Scientist: The target is a DUF4369 domain-containing protein from Hymenobacteraceae: MKNSFGNIFSILTCLLLLSAATESFACTCAGKDKLTTENGYASVNVVVKGTVISVSDYNYYDTAGLSLTGLKFDPKLYTYMIRKYKAYRIAITNNFKPELSLSDTLTVITGQGGGDCGFEFEIGKEYIVYSDRWTEREIVESIRKRRTKRSLKEVARENVFYTDICSLTQEANATELKKLESIKLKKPSR

The starting minibinder is: DEFTEEDMEEVLEALLNGGKIRVLINNDGEATVYVFDSDDDYIDAYLITEEDMDEIFRRIEELVQ

Modelled complex:
């Protein structure tokens, strides 16, 4: 934004941003401009090329962390955490990170679009998909640190993965595929 | 297998001690409550039904009153 105005305009600029967020949550992707194929590849567990077969509704309820203090302040907080996604089934034609064993298809959930940063796949088109398994990783690692009277039974979600427009997920193209082929020849290192 | 009153007591005790819960329901309708202490360390998790979830939140409403 080039327009320079005194202190009053700085306040108006903040109000405009708040208005956009309250009317419809515009998608913002902090740090996406710094993503490269190499660091994007390193940051996720799944990188595949595949053709989109189908789409279905995927509804997910997640209260996030609820405390008594939070619920005393906002008693309706637990009712607002319904998350509506789309699930795309993708026929995999190339797996660039074969360390994770995948079936012939990948189920990828993403938002509806717009403010929730959902990626809009087109059925029948080929994409390069950068994704991770939903949430279970943090929960599983927390469990490993503690014995409990009741072990966490396998509460793993469907074998589903997540992507959005803030990832490097994109329509398949020769430039990105060439970069991925060169990375695939390297071993992961710390 | 089934969410018991003992399990409910663990959930409510964690909340009373400054902990948190997180309820997740997947697309198949399978619900899990995750329990965390006041340091955000995982304590336990329980498979729950919709009736169990309704009862958990009913009991929580009693605590916040």
């Amino acid at each position: 934004m080039k327009n320079s105005f005194g202190n009053i305009f700085s306040i108006l600029t903040c109000l405009l941003l708040l208005s956009a967020a309250t009317e419809s949550f515009a998608c913002t992707c902090a740090g996406k401009d710094k993503l490269t194929t190499e660091n994007g590849y390193a940051s996720v567990n799944v990188v595949v090329k595949g053709t989109v077969i189908s789409v279905s509704d995927y509804n997910y309820y997640d209260t996030a962390g609820l405390s008594l203090t939070g619920l005393k302040f906002d008693p309706k907080l637990y009712t607002y955490m319904i998350r509506k996604y789309k699930a795309y089934r993708i026929a995999i034609t190339n797996n660039f990170k074969p360390e994770l064993s995948l079936s012939d298809t990948l189920t990828v959930i993403t938002g509806q679009g717009g403010g929730d940063c959902g990626f809009e796949f087109e059925i029948g088109k080929e994409y390069i998909v950068y994704s991770d398994r939903w949430t279970e990783r943090e929960i599983v690692e927390s469990i490993r640190k503690r014995r409990t009277k009741r072990s966490l039974k396998e509460v793993a979600r469907e074998n589903v993965f997540y992507t959005d427009i803030c990832s490097l997920t994109q329509e398949a193209n020769a430039t990105e595929l060439k970069k991925l082929e060169s990375i695939k020849l390297k071993k992961p290192s710390r | 297998d089934e969410f018991t009153e003992e399990d409910m007591e663990e959930v409510l005790e964690a909340l009373l001690n400054g902990g948190k819960i997180r309820v997740l329901i997947n697309n198949d309708g399978e619900a899990t409550v995750y329990v965390f202490d006041s340091d955000d360390d995982y304590i336990d998790a329980y498979l729950i039904t919709e009736e169990d979830m309704d009862e958990i939140f009913r009991r929580i409403e009693e605590l916040v009153q």

Colleague: All structures and binding changes here are computed, and none is confirmed by measurement.

Scientist: The first mutant carries binder edits E6→L, L15→R and I25→A. E6 has no steady contact, L15 packs against target L68, and I25 against target Y61, also pairing with its backbone. Is this a better binder?

Colleague: No, it's predicted to be far poorer, with no reliable pose. Charging one hydrophobic contact and shrinking another may both hurt.

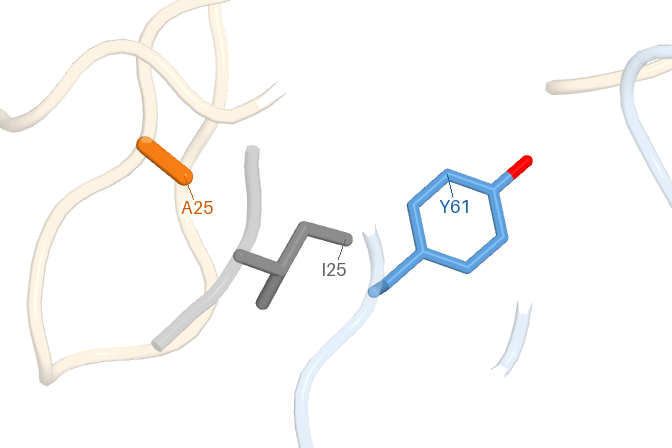
I25→A overlaid on the earlier pose by target Y61, with the old side chain gray, the new orange and the target blue. Here and below, any dashes link polar atoms that lie close in one sampled model; the text counts only contacts that most of the models share.

Scientist: Binder N27 touches target Y58 and hydrogen-bonds to N59's backbone, while binder I43 grazes target T148. With E6→Q, N27→Y and I43→T, does binding go down?

Colleague: Yes, it's predicted to drop, and the placement is uncertain. Tyrosine may not fit asparagine's bonding role.

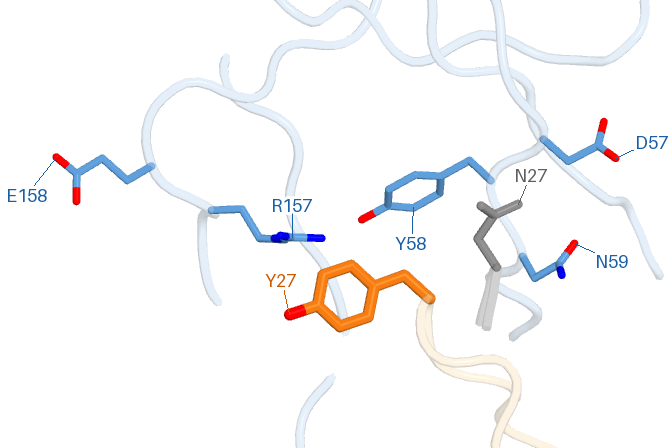
N27→Y near target Y58 and N59.

Scientist: Binder V23 lies against target T63 and bonds to it through the backbone. Is V23→I a gain, a loss or neutral?

Colleague: Neutral, as modelled. The bonds persist while packing moves to target Y61, probably an even trade.

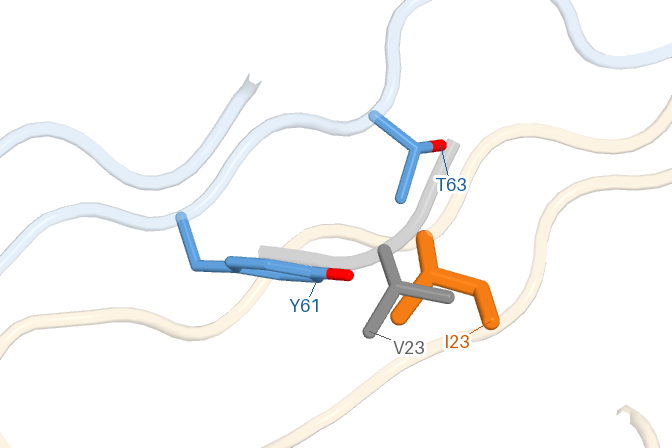
V23→I near target Y61 and T63.

Scientist: How would D44→L, F57→M and V64→Q fare? Binder D44 brushes target T148 and R150, F57 meets target L66 and Y78, and V64 meets target L68 and K72.

Colleague: Likely worse, with no dependable pose predicted. The binder's second helix may need its aromatic and nonpolar contacts.

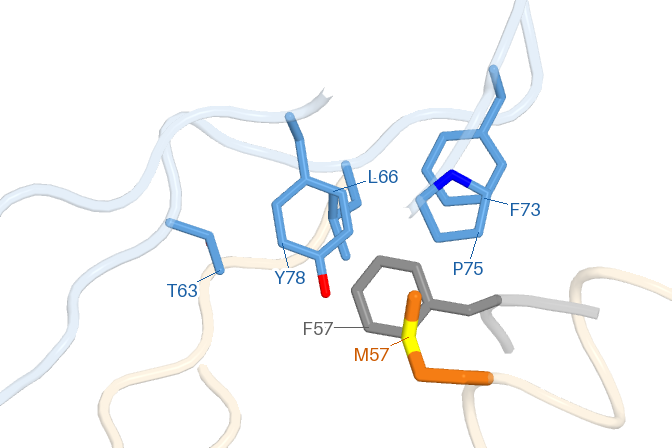
F57→M near target L66 and Y78.

Scientist: Do L24→Y, D41→S and Y42→L make a better binder? Binder L24 rests on target Y60 and D62, Y42 on target I143, and D41 has no regular partner.

Colleague: No, a far poorer one in prediction, without a settled pose. Tyrosine might crowd the central strand.

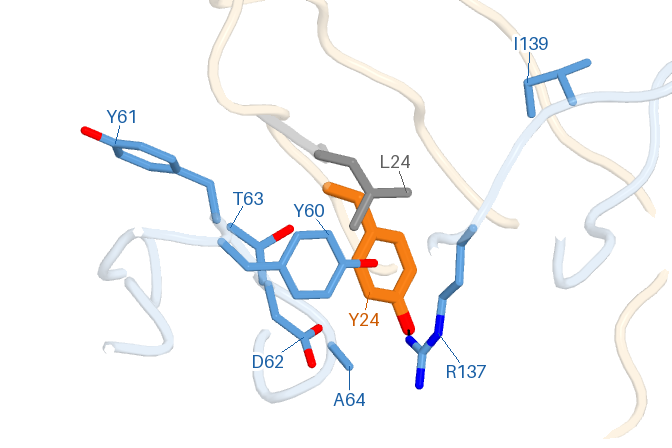
L24→Y near target Y60 and D62.

Scientist: Binder A45 just reaches target R150. If I introduce A45→V, does binding go down?

Colleague: No, predicted binding holds steady. Valine meets target L152 and binder Y34 gains target V140, apparently to little effect. The starting design remains the running best.

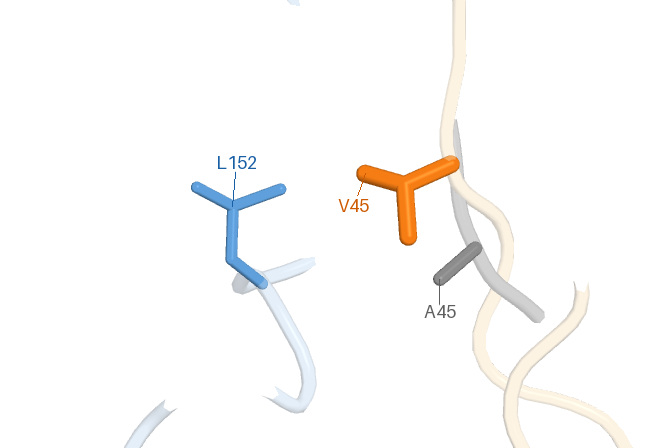
A45→V near target L152.

Scientist: Label V23→I, I25→F and F36→I together. Binder V23 and I25 pair with target T63 and Y61, while F36 has no lasting contact.

Colleague: A large predicted gain, making this the running best. Both backbone pairings survive. Binder N26 and T32 gain hydrogen bonds to target Y58 and E136, though some packing is lost elsewhere. Phenylalanine may suit target Y61's aromatic ring, but I can't assign credit, since only V23→I appears alone, and there it's neutral.

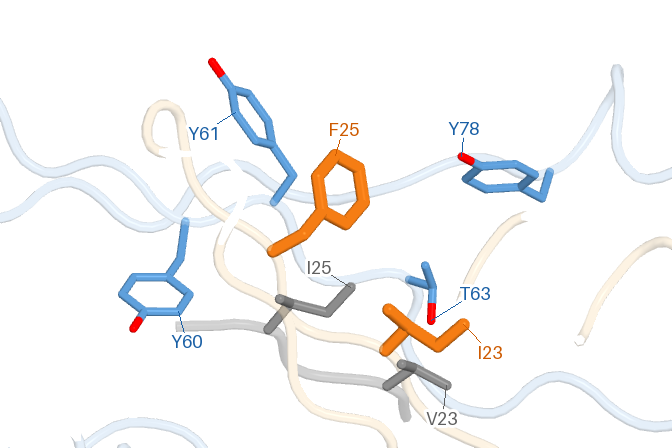
I25→F and V23→I near target Y61, T63 and Y78.

Scientist: Now binder R22 forms a salt bridge with target D62, L24 sits among target Y60, D62, E136, I139 and V140, and Y42 touches target I143. How would R22→K, L24→I and Y42→V fare?

Colleague: Likely far worse. The modelled binder shifts, losing the salt bridge and the backbone pairing at its positions 23 and 25. Binder I24 makes only glancing contact, while V42 pairs with target R150. Even similar side chains can apparently upset the strand's alignment.

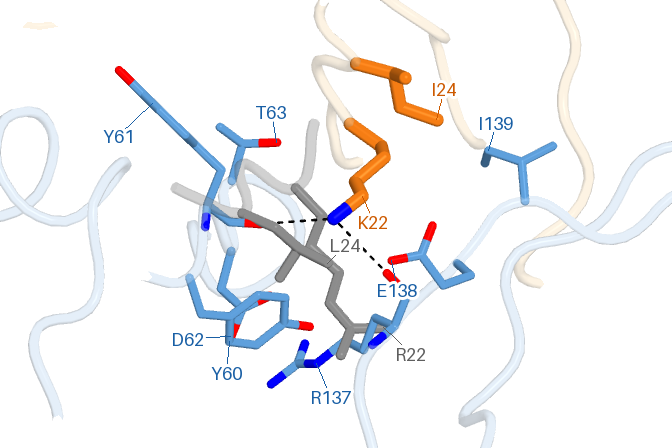
R22→K and L24→I near target D62, R137 and I139.

Scientist: Do I23→R, L24→M and V64→A give a better binder? Binder I23 bonds to target T63, L24 occupies that same cluster, and V64 skims target L68.

Colleague: No, it's computed to be much poorer, with no trustworthy pose. Arginine may be awkward where the strands meet.

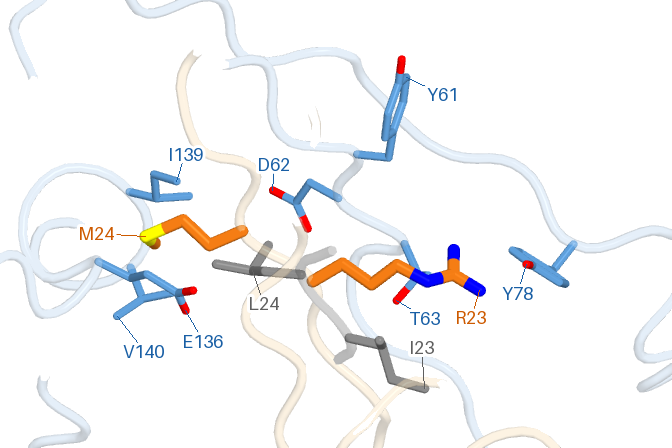
L24→M and I23→R overlaid on the earlier pose by target Y61, D62 and T63.

Scientist: Binder N27 lightly touches target N59 and Y61, D41 is free, and F57 nestles against target L66, P75 and Y78. With N27→T, D41→Q and F57→I, does binding go down?

Colleague: Yes, predicted binding falls sharply, and the pose is unresolved. Like methionine, isoleucine may cover that patch less well than a ring.

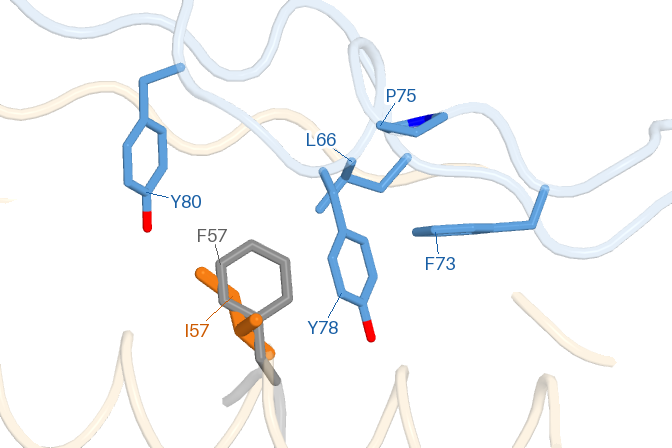
F57→I near target L66, P75 and Y78.

Scientist: Label L16→K, R22→Q and Y46→H. Binder L16 grazes target L68, R22 pairs with target D62, and Y46 has no steady partner.

Colleague: A large predicted loss, without a credible pose. Glutamine can't form the salt bridge, which may contribute.

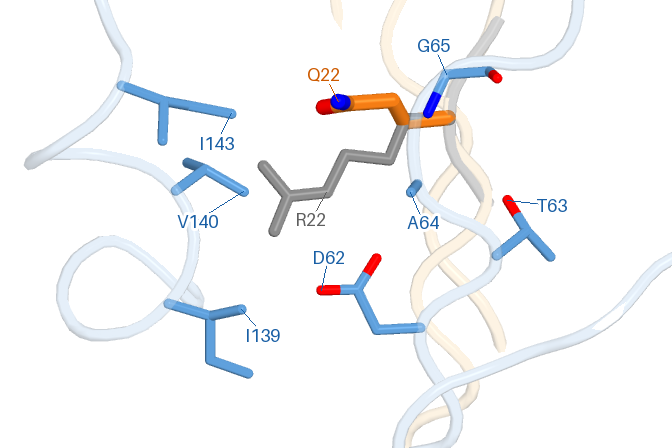
R22→Q overlaid on the earlier pose by target D62 and A64.

Scientist: How would L24→K, D28→I and A45→N fare? Binder L24 reaches target Y60, I139 and V140, D28 skims target Y58, and A45 skims target L152 and V155.

Colleague: Far worse, by prediction, with no clear placement. Lysine and asparagine probably put polar groups against greasy surfaces.

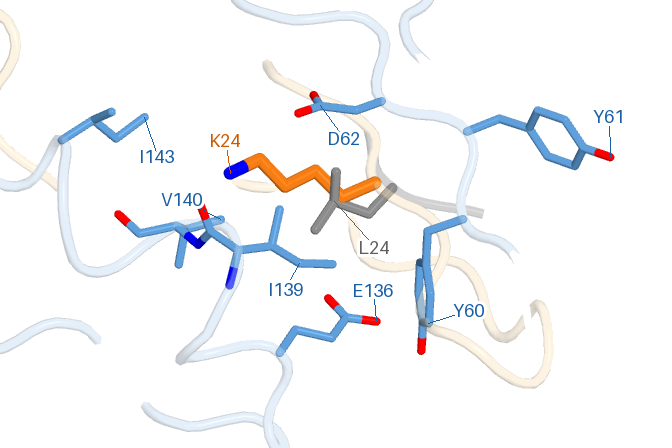
L24→K overlaid on the earlier pose by target Y60, I139 and V140.

Scientist: With binder A45 only brushing target L152 and V155, does A45→V alone improve on the running best?

Colleague: Yes, it's predicted to bind far better and becomes the running best. Valine packs against target E136, L152, K153 and V155, with a backbone hydrogen bond to K153. The same edit is neutral in the starting design, so the three retained edits seem to position it to fill this space.

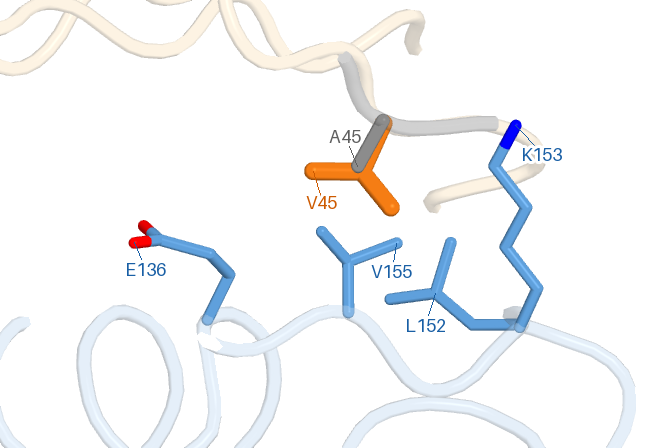
A45→V among target E136, L152, K153 and V155.

Scientist: Binder I21 pairs with target L66's backbone, I43 grazes target L152, and V45 fills that space. With I21→F, I43→W and V45→Y, does binding go down?

Colleague: Yes, steeply in the prediction, and no firm pose emerges. Three bulky rings may be too much to accommodate.

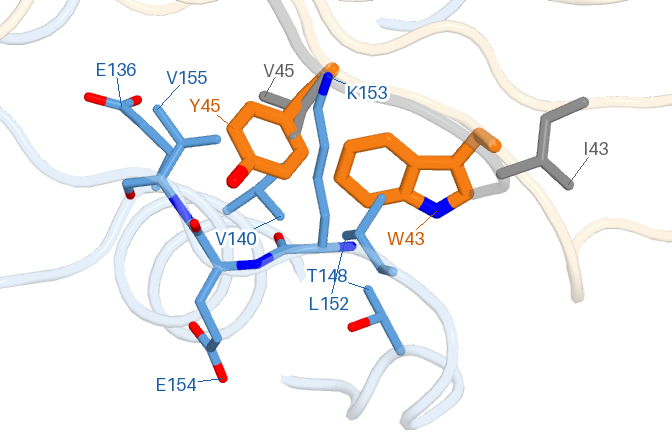
V45→Y and I43→W overlaid on the earlier pose by target L152, K153 and V155.

Scientist: Label N27→H, E30→R and Y34→Q. Binder N27 bonds to target N59, E30 forms a salt bridge with target R157, and Y34 bonds to target E136 and touches V140.

Colleague: A large computed loss, with the pose in doubt. Arginine facing target R157 would plausibly turn attraction into repulsion, though the other edits also alter bonding groups.

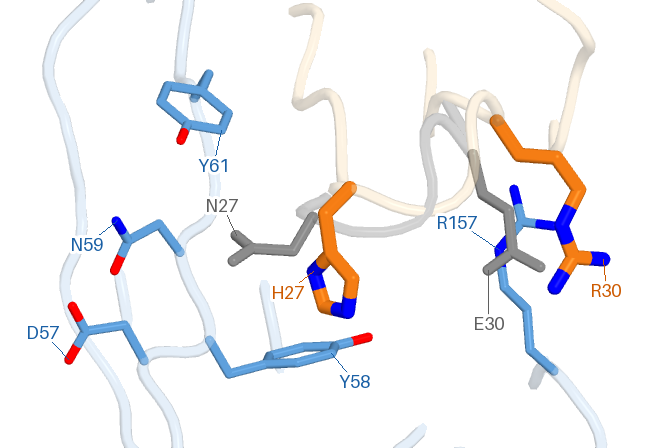
N27→H and E30→R overlaid on the earlier pose by target N59 and R157.

Scientist: How would N26→L, Y42→Q and L47→Q fare? Binder N26 hydrogen-bonds to target Y58, Y42 lies against target V140, R144 and T148, and L47 against target E136, V155 and R157.

Colleague: Likely far worse. In the model, binder L26 keeps its packing but loses the hydrogen bond, Q42 meets only target L152, and Q47 hardly reaches target V155. Both polar and packing losses may contribute.

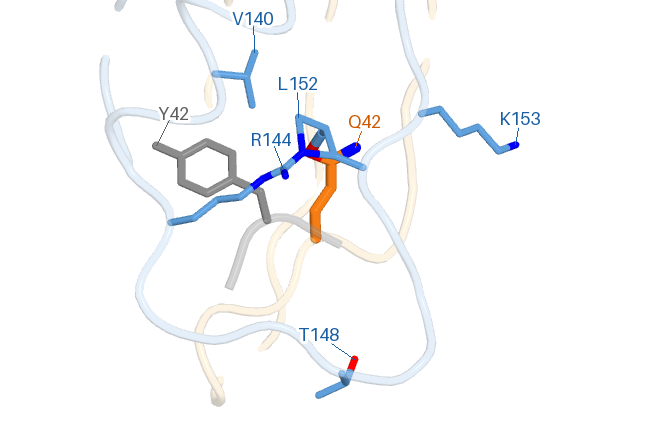
Y42→Q near target V140, R144 and L152.

Scientist: Binder R22 pairs with target D62 and touches A64, near the target's positive R83 and R144. Does R22→L make a better binder?

Colleague: No, it's predicted to be far poorer, with no reliable pose. The salt bridge seems to outweigh nearby repulsion. The lysine mutant also loses that bridge, so charge alone may not suffice, though it carries other edits.

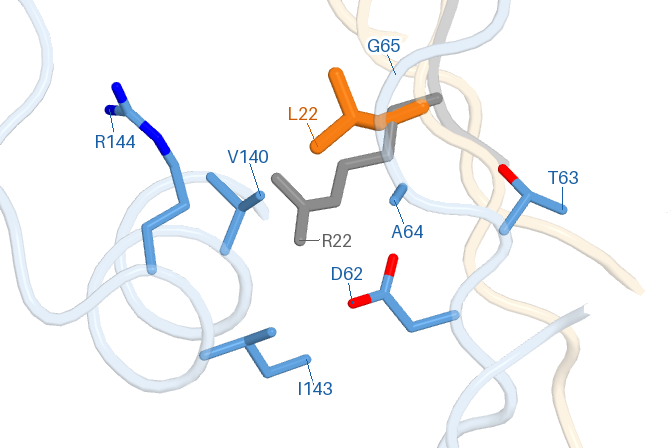
R22→L overlaid on the earlier pose by target D62, A64 and R144.

Scientist: Which design is best overall?

Colleague: The one carrying V23→I, I25→F, F36→I and A45→V, predicted to bind far better than the start, with a confident interface: DEFTEEDMEEVLEALLNGGKIRILFNNDGEATVYVIDSDDDYIDVYLITEEDMDEIFRRIEELVQ

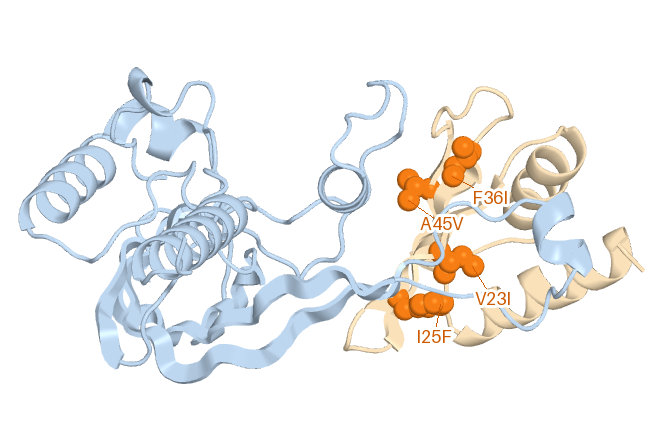
The final complex, target pale blue and binder pale orange, with changed side chains as orange spheres.

Scientist: What does this target want from a binder?

Colleague: The predictions favor backbone pairing from binder positions 21, 23, 25 and 27 to target L66, T63, Y61 and N59. The best-supported binder side chains are arginine at 22, facing target D62, and valine at 45, against target L152 and V155, once the other retained edits are present.

Combined edits suggest, less firmly, that the binder needs leucine at 24 and 47, aromatics at 25, 34, 42 and 57, hydrogen-bonding asparagines at 26 and 27, and an acid at 30 for target R157. The predictions argue against removing R22, putting charge on hydrophobic contacts, or crowding the binder's strands with several large rings at once.